# Substitutions in a minibinder against a streptococcal cell surface protein

Target, a Streptococcus cell surface protein (possibly a single domain of it): MKHCEAIVLPDTVRYIGKGAFAIDNKLKYVHFGKSIETVEDDVFNSDSSLESVVFPEGTKSIGTLVFWGTSSIKSITIPASVTEITEYFYFVDNCNPDVEIHTPKGSKAEEVAKAMQLKVVND

Starting binder, 64 residues: MREIEIEPLGKGSFNVYFEGTELYFKNLKKLRSFVARFDKKLANEIEEFINQFGTPMAVYVEDQ

In silico complex, binder last:
């Protein structure tokens, strides 16, 4: 994907493999399908133009280093269904420290984001 | 998965890059017909994605 700024995945995709969209320096937006369960390590690693990601309801797991080097990221939406996520999904030192983590109150992602002192928005 | 790269050209036309071939579609109806060969559901939704993103985008379809 050479000059594309957005990707659209079909509704049948359940698993996104390690580094699948890494080092896509023009990528700004991603549309997952309805069936995503697992986003493995490094999927958006070094995507320096990535602006937002919305993980759909039903997503269970977000890997490590997924957002490493996403220096333009403004918002990440993480639904309550995500129960497997650690502080290593995001690295403030080479990412936007003012990113908004949109996640329901009480979610695992809220717990992780607050522990990392990231901005949480409870929609 | 197979990648279909879609570039809006303005005035309702599109360039498409698909598996080493560059194609031109004069309007959305023609683009939808091409996409429908691979994924009819995506073809029905493609206008919505084009309007939402407004940029060159890669859409993915299942292997047959």
């Amino acid at each position: 994907m050479k000059h594309c700024e957005a990707i659209v995945l079909p509704d049948t995709v359940r698993y996104i493999g390690k580094g699948a969209f890494a080092i896509d320096n023009k990528l700004k937006y991603v549309h997952f399908g309805k069936s995503i369960e697992t986003v493995e390590d490094d999927v958006f690693n070094s995507d320096s133009s990535l602006e937002s990601v919305v993980f759909p309801e039903g997503t269970k797991s977000i890997g490590t280093l997924v957002f490493w080097g996403t220096s333009s990221i403004k918002s990440i939406t993480i639904p309550a269904s995500v129960t497997e996520i650690t502080e290593y999904f995001y690295f403030v030192d080479n990412c936007n420290p003012d990113v908004e983590i949109h996640t329901p109150k009480g979610s695992k992602a809220e717990e992780v984001a607050k522990a990392m002192q990231l901005k949480v928005v409870n929609d | 998965m197979r990648e279909i790269e879609i570039e809006p050209l303005g005035k309702g036309s599109f360039n498409v890059y698909f598996e080493g071939t560059e194609l031109y579609f004069k309007n959305l109806k023609k683009l939808r017909s091409f996409v429908a060969r691979f994924d009819k559901k995506l073809a029905n939704e493609i206008e919505e994605f084009i309007n939402q993103f407004g940029t060159p985008m890669a859409v993915y379809v299942e292997d047959q």

The site centred on target strand residues A6 to L9, with Y29, H31 and nearby loops. Binder P56, A58 and Y60, in and just before strand 4, formed backbone hydrogen bonds with target E5, A6 and V8. From binder helix 2, F49 and F53 covered target A6, V8, Y29 and H31. All structures and changes in binding here were predicted, not measured.

## 1. E5->N/P56->W

Binder E5, in strand 1, lay against target C4. Loop residue P56 touched target H3 and hydrogen-bonded to the backbone of target E5 and A6. Per the model, binding moved neither clearly up nor down from the starting design, which remained the reference (the best design so far).

N5 only grazed target C4, while W56 reached both H3 and C4 and kept the backbone bonds. Their survival may explain why a bulky ring was tolerated.

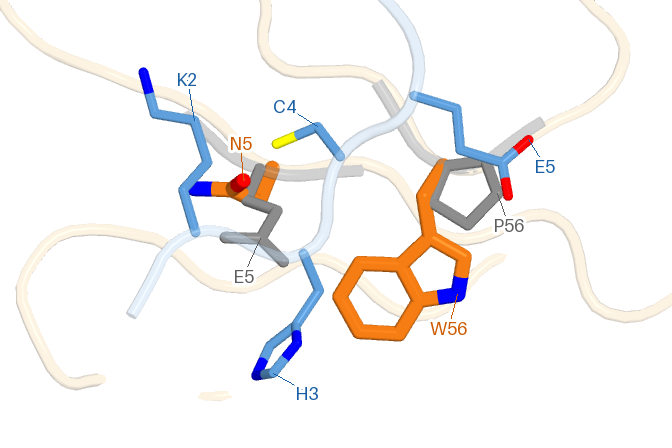
P56->W and E5->N beside target K2, H3, C4 and E5, with old side chains gray, new ones orange and target residues blue. These views use one predicted model apiece and draw its polar contacts as dashes; the text follows the consensus of the predictions, so the two can differ.

## 2. F49->Y/V59->Y

F49, in helix 2, rested on target V8 and H31, and V59, in strand 4, also met V8. Relative to the reference, the pair greatly weakened the predicted association and was dropped.

No reliable complex emerged. Two enlarged side chains may have crowded target V8, but their effects could not be separated.

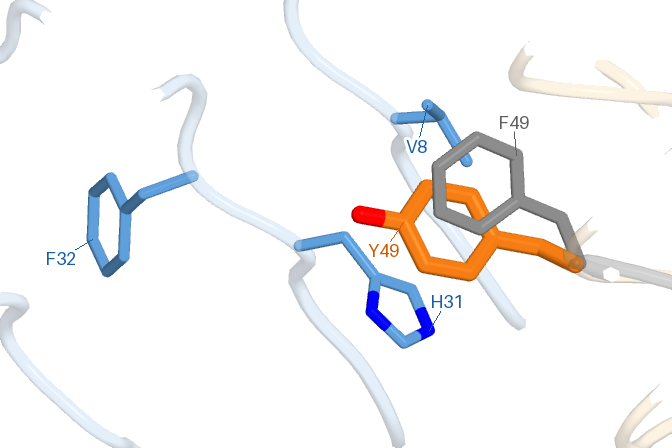
F49->Y with target V8, H31 and F32.

## 3. F49->E/M57->L

F49 covered target V8 and H31, while M57, in strand 4, sat against target A6. These substitutions produced weaker predicted binding, and the reference stood.

The model could not place this mutant with confidence. Burying a carboxylate against valine is generally costly, so E49 was a plausible cause, though L57 may have contributed.

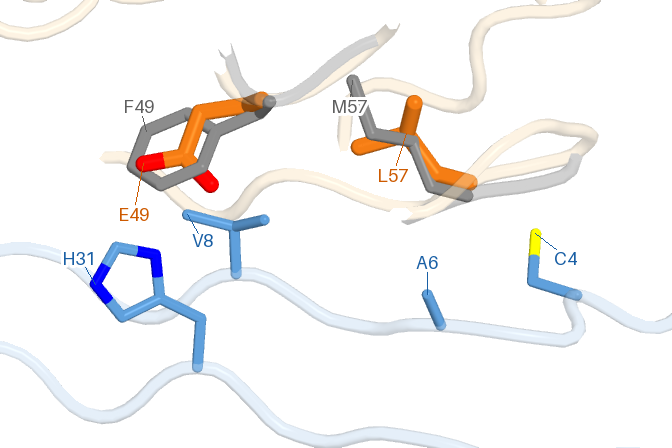
M57->L and F49->E with target C4, A6, V8 and H31.

## 4. L42->S/F49->Y

In helix 2, L42 lightly brushed target V8, and F49 contacted V8 and H31. The resulting mutant was predicted to be a looser binder than the reference and was set aside.

Its position on the target was uncertain. Both substitutions added hydroxyls near a nonpolar patch, and serine may also have destabilized the helix.

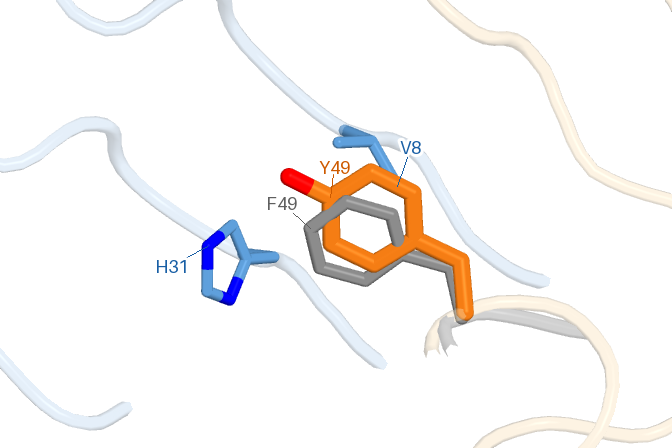
F49->Y with target V8 and H31.

## 5. T55->S/Y60->E

Loop residue T55 touched target E5. Y60, in strand 4, lay across target I7 and L9, its backbone bonded to V8. Carrying both substitutions, the binder was impaired in modelled binding, so the reference stayed.

No dependable pose was found. Glutamate probably covered the two aliphatic target side chains poorly, and serine lacked threonine's methyl group for packing.

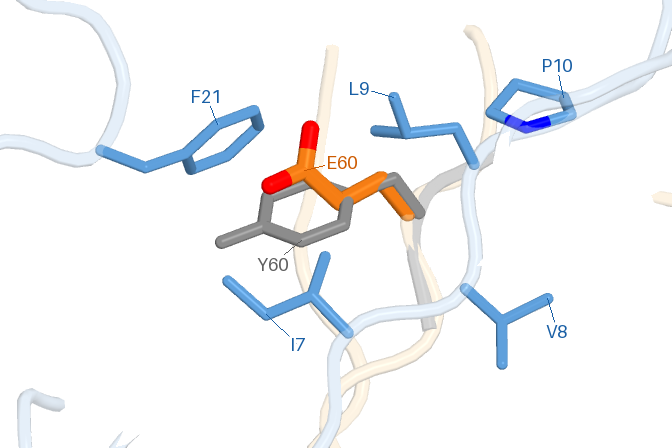
Y60->E with target I7, V8, L9, P10 and F21.

## 6. A58->L/E62->L

A58, in strand 4, touched target M1 and C4 and paired with the backbone of A6 and V8. Loop residue E62 hydrogen-bonded to target T12. Computed binding moved downward from the reference, and neither change was kept.

The complex was not confidently modelled. Leucine at 58 may have been too large for the strands to close, while leucine at 62 could offer no side-chain hydrogen bond.

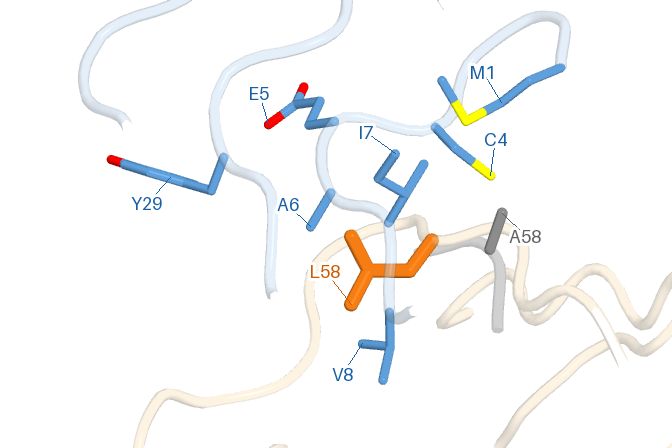
A58->L, laid onto the earlier design's pose, with target M1, C4, A6, V8 and neighbours.

## 7. K41->T/T55->V

K41, in helix 2, formed a salt bridge with target D11 but also sat near the positive target K34. T55 leaned on target E5. Relative to the reference, the pair strengthened the predicted association, and this mutant became the reference.

T41 scarcely reached target D11, and V55 still met target E5. Binder F49, P56 and E62 gained packing against target A6, E5 and T12, respectively, while F53 left target A6 and A58 left target M1. Less charge repulsion, a more hydrophobic residue 55, or both may have outweighed the lost salt bridge.

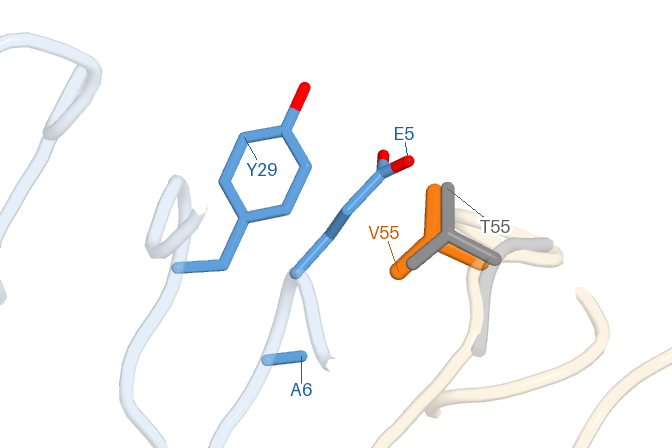
T55->V with target E5, A6 and Y29.

## 8. E45->K/F49->M

E45, in helix 2, hydrogen-bonded to target H31 and lay near the like-charged D11. F49 now rested on target A6 and V8. The substitutions produced essentially unaltered predicted binding and were not carried forward.

K45 formed a salt bridge with target D11, M49 met target V8 and H31, and binder F53 gained target A6 and H31. The new charge pair may only have offset losing the hydrogen bond and P56's packing on target E5.

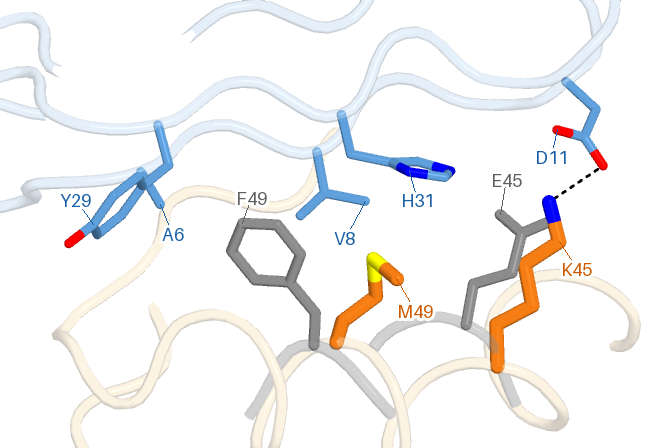
F49->M and E45->K with target A6, V8, D11, Y29 and H31.

## 9. F53->V/A58->F

F53, in helix 2, contacted target Y29, and A58 sat against target C4 within the backbone pairing. This mutant was modelled as a far looser binder than the reference and was discarded.

There was no trustworthy pose to inspect. As with leucine earlier, bulk at 58 may have pushed the strands apart, and valine at 53 may have fallen short of target Y29.

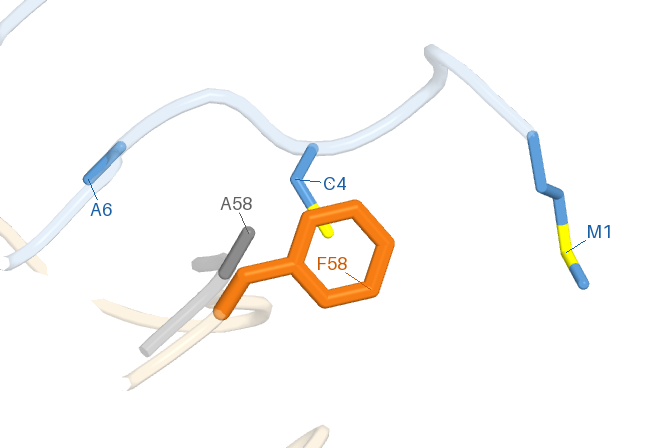
A58->F with target M1, C4 and A6.

## 10. F49->L/V55->N

F49 lay on target A6 and V8, and V55 on target E5. With these substitutions, the binder was impaired in predicted binding, leaving the reference in place.

L49 touched target V8 and H31, N55 added a hydrogen bond to target E5, and binder F53 spread onto target A6, V8 and H31. Binder M1 and P56 lost packing on target V13 and E5, respectively. The contacts gave no clear explanation, although desolvating asparagine might have cost more than its hydrogen bond returned.

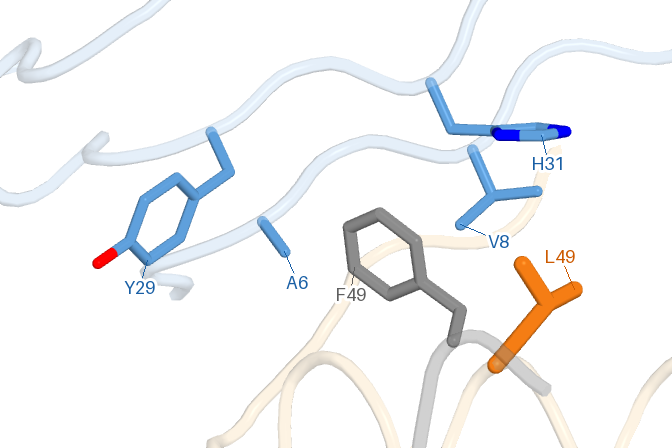
F49->L with target A6, V8, Y29 and H31.

## 11. F49->Y/V55->T

F49, against target A6 and V8, received a hydroxyl, and V55, against target E5, reverted to threonine. Per the model, binding moved downward, and the reference was retained.

Y49 contacted target V8 and H31, hydrogen-bonding to the latter, and T55 still touched target E5. Among other shifts, binder M1 moved from target V13 to L9, and P56 lost packing on target E5. Added polarity at either position may have been unfavorable despite the new bond.

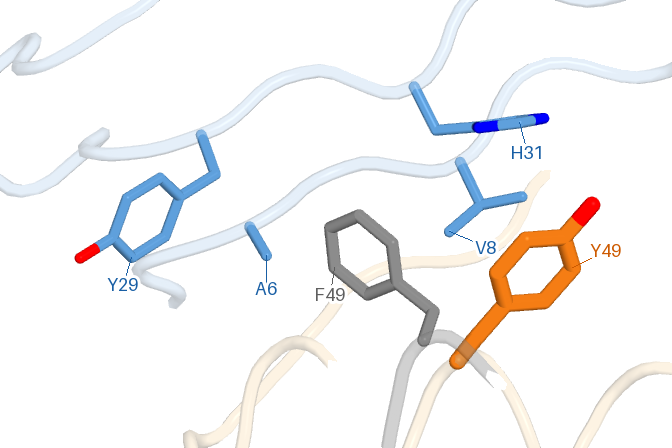
F49->Y with target A6, V8, Y29 and H31.

## 12. M57->V/Y60->V

Along strand 4, M57 met target A6, and Y60 covered target I7 and L9. Relative to the reference, the two valines weakened the computed association and were not adopted.

Both kept those partners, and V60 retained its backbone bond and reached target P10. Binder E5 gained hydrogen bonds to the backbone of target K2 and H3, while F49 lost target A6. The smaller side chains probably buried less surface.

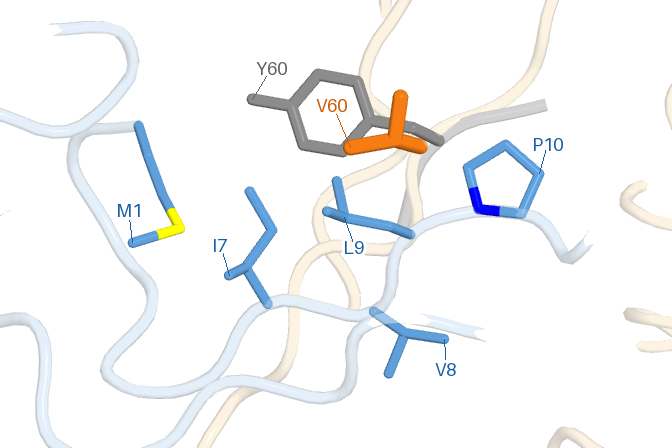
Y60->V with target M1, I7, V8, L9 and P10.

## 13. F49->Y/Y60->E

F49 sat over target A6 and V8, and Y60 over the alternating target residues I7 and L9. The combination produced much weaker predicted binding, and the reference stood.

The model gave no convincing arrangement. Making both contacts more polar may have loosened the hold on both faces of the target strand.

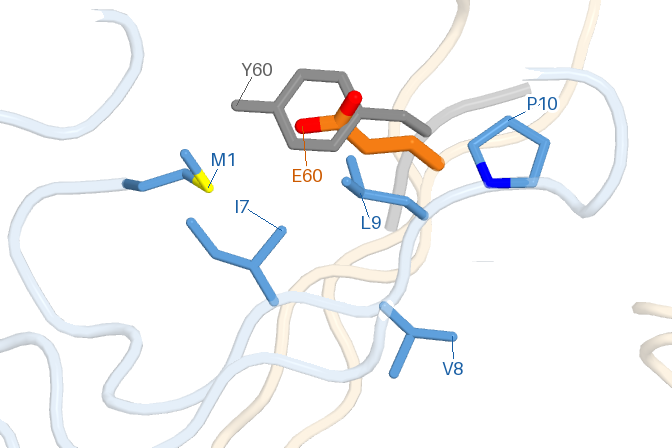
Y60->E with target M1, I7, V8, L9 and P10.

## 14. D39->Q/Y60->H

Loop residue D39 made only marginal contact with target P10, while Y60 lay on target I7 and L9. The mutant was predicted to bind far more loosely than the reference and was dropped.

Its binding geometry was unresolved. Histidine, though aromatic, may have been too small and polar for this patch, but an effect of Q39 could not be excluded.

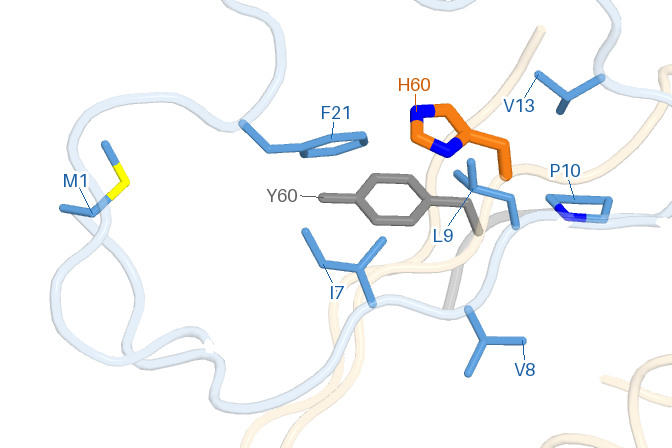
Y60->H with target I7, L9, P10, V13, F21 and neighbours.

## 15. P56->M/Y60->I

P56 leaned on target E5 and bonded to the backbone of E5 and A6. Y60 spanned target I7 and L9. Carrying this pair, the binder was impaired in computed binding, so the reference stayed.

The backbone bonds persisted, and M56 touched target H3 and C4. I60 met target L9 and P10 but not I7, and binder M1 lost target P10. A branched aliphatic group may have been a poor substitute for the broad ring, or losing proline may have loosened the loop.

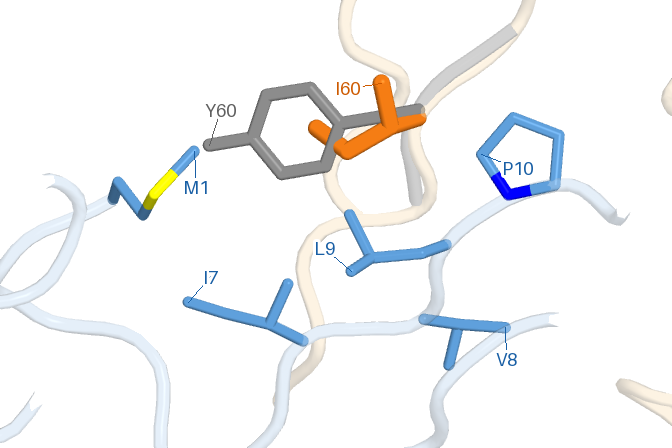
Y60->I with target M1, I7, V8, L9 and P10.

## 16. L42->F/Y60->N

L42, in helix 2, skimmed target V8, L9 and P10, and Y60 rested on target I7 and L9. Modelled binding moved sharply downward from the reference, and the mutant was set aside.

No pose was reliable. Asparagine probably left the nonpolar patch uncovered, and phenylalanine at 42 may have added crowding.

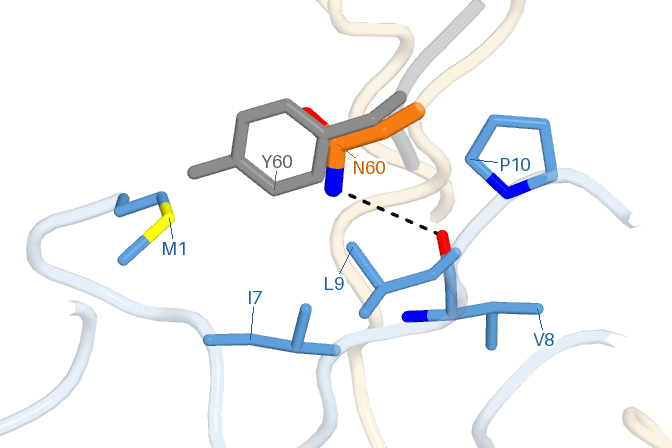
Y60->N with target M1, I7, V8, L9 and P10.

## 17. S13->R/F49->L

S13, in strand 2, had no consistent target contact, while F49 touched target A6 and V8. Relative to the reference, the pair strengthened the predicted association, and both were carried into the new reference.

R13 found no stable partner either. L49 met target V8 and H31, binder F53 gained target A6 and H31, and P56 lost packing on target E5. Leucine may have let F53 settle closer. Similar packing accompanied weaker predicted binding in mutant 10, however, suggesting a cost from N55 there, an indirect benefit from R13 here, or both.

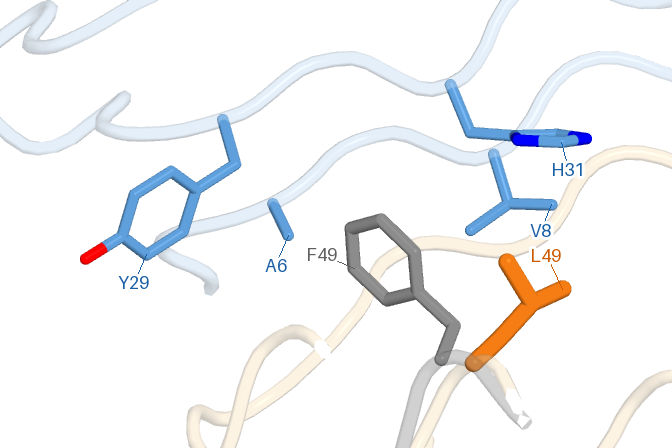
F49->L with target A6, V8, Y29 and H31.

## 18. T21->K/L23->K

Neither T21 nor L23, both in strand 3, made lasting contact with the target. The two lysines produced tighter predicted binding, and this mutant became the reference.

Neither lysine engaged the target steadily, so contacts did not explain the gain. Long-range attraction to the net-negative target was one possibility.

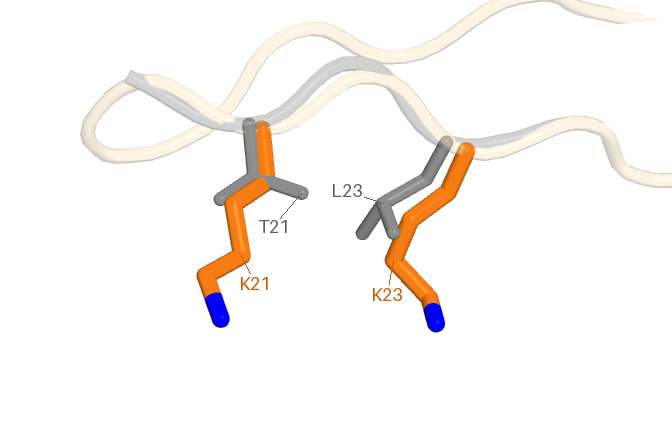
T21->K and L23->K, with no target residue close enough to be drawn.

## The final design and what the target wants

The best design carried S13->R/T21->K/L23->K/K41->T/F49->L/T55->V. It had a confidently modelled interface and far better predicted binding than the start.

Final binder: MREIEIEPLGKGRFNVYFEGKEKYFKNLKKLRSFVARFDKTLANEIEELINQFGVPMAVYVEDQ

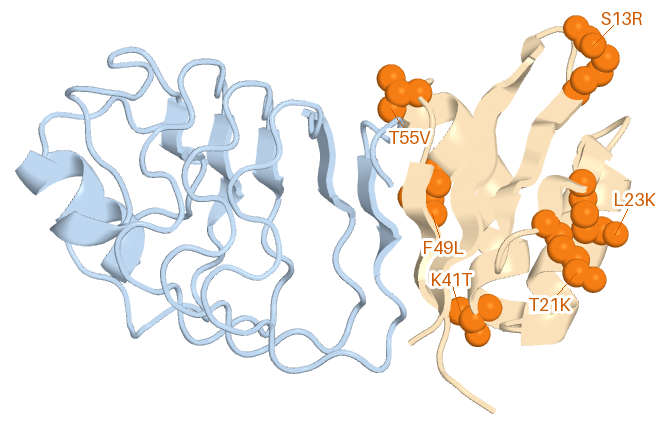
The whole final complex, with the target pale blue, the binder pale orange and side chains that differ from the start as orange spheres.

The predictions favored a binder that paired its backbone with target E5, A6 and V8 through positions 56, 58 and 60, then covered both faces of that strand. On one face, they favored a small alanine at 58 beside target C4 and tyrosine at 60 across target I7 and L9. On the other, they favored a nonpolar residue at 49 (leucine, phenylalanine or methionine), with binder F53, M57 and V59 completing the cover over target A6, V8, Y29 and H31. At the edges, the best design had valine at 55, threonine at 41 and a hydrogen bond from E62 to target T12, with added positive charge outside the interface.

Because substitutions came in pairs, these preferences remained inferences. The predictions disfavored every mutant that replaced Y60, enlarged A58, put tyrosine or glutamate at 49, or made position 55 more polar. They favored keeping nonpolar cover on the target strand over trading it for an extra hydrogen bond.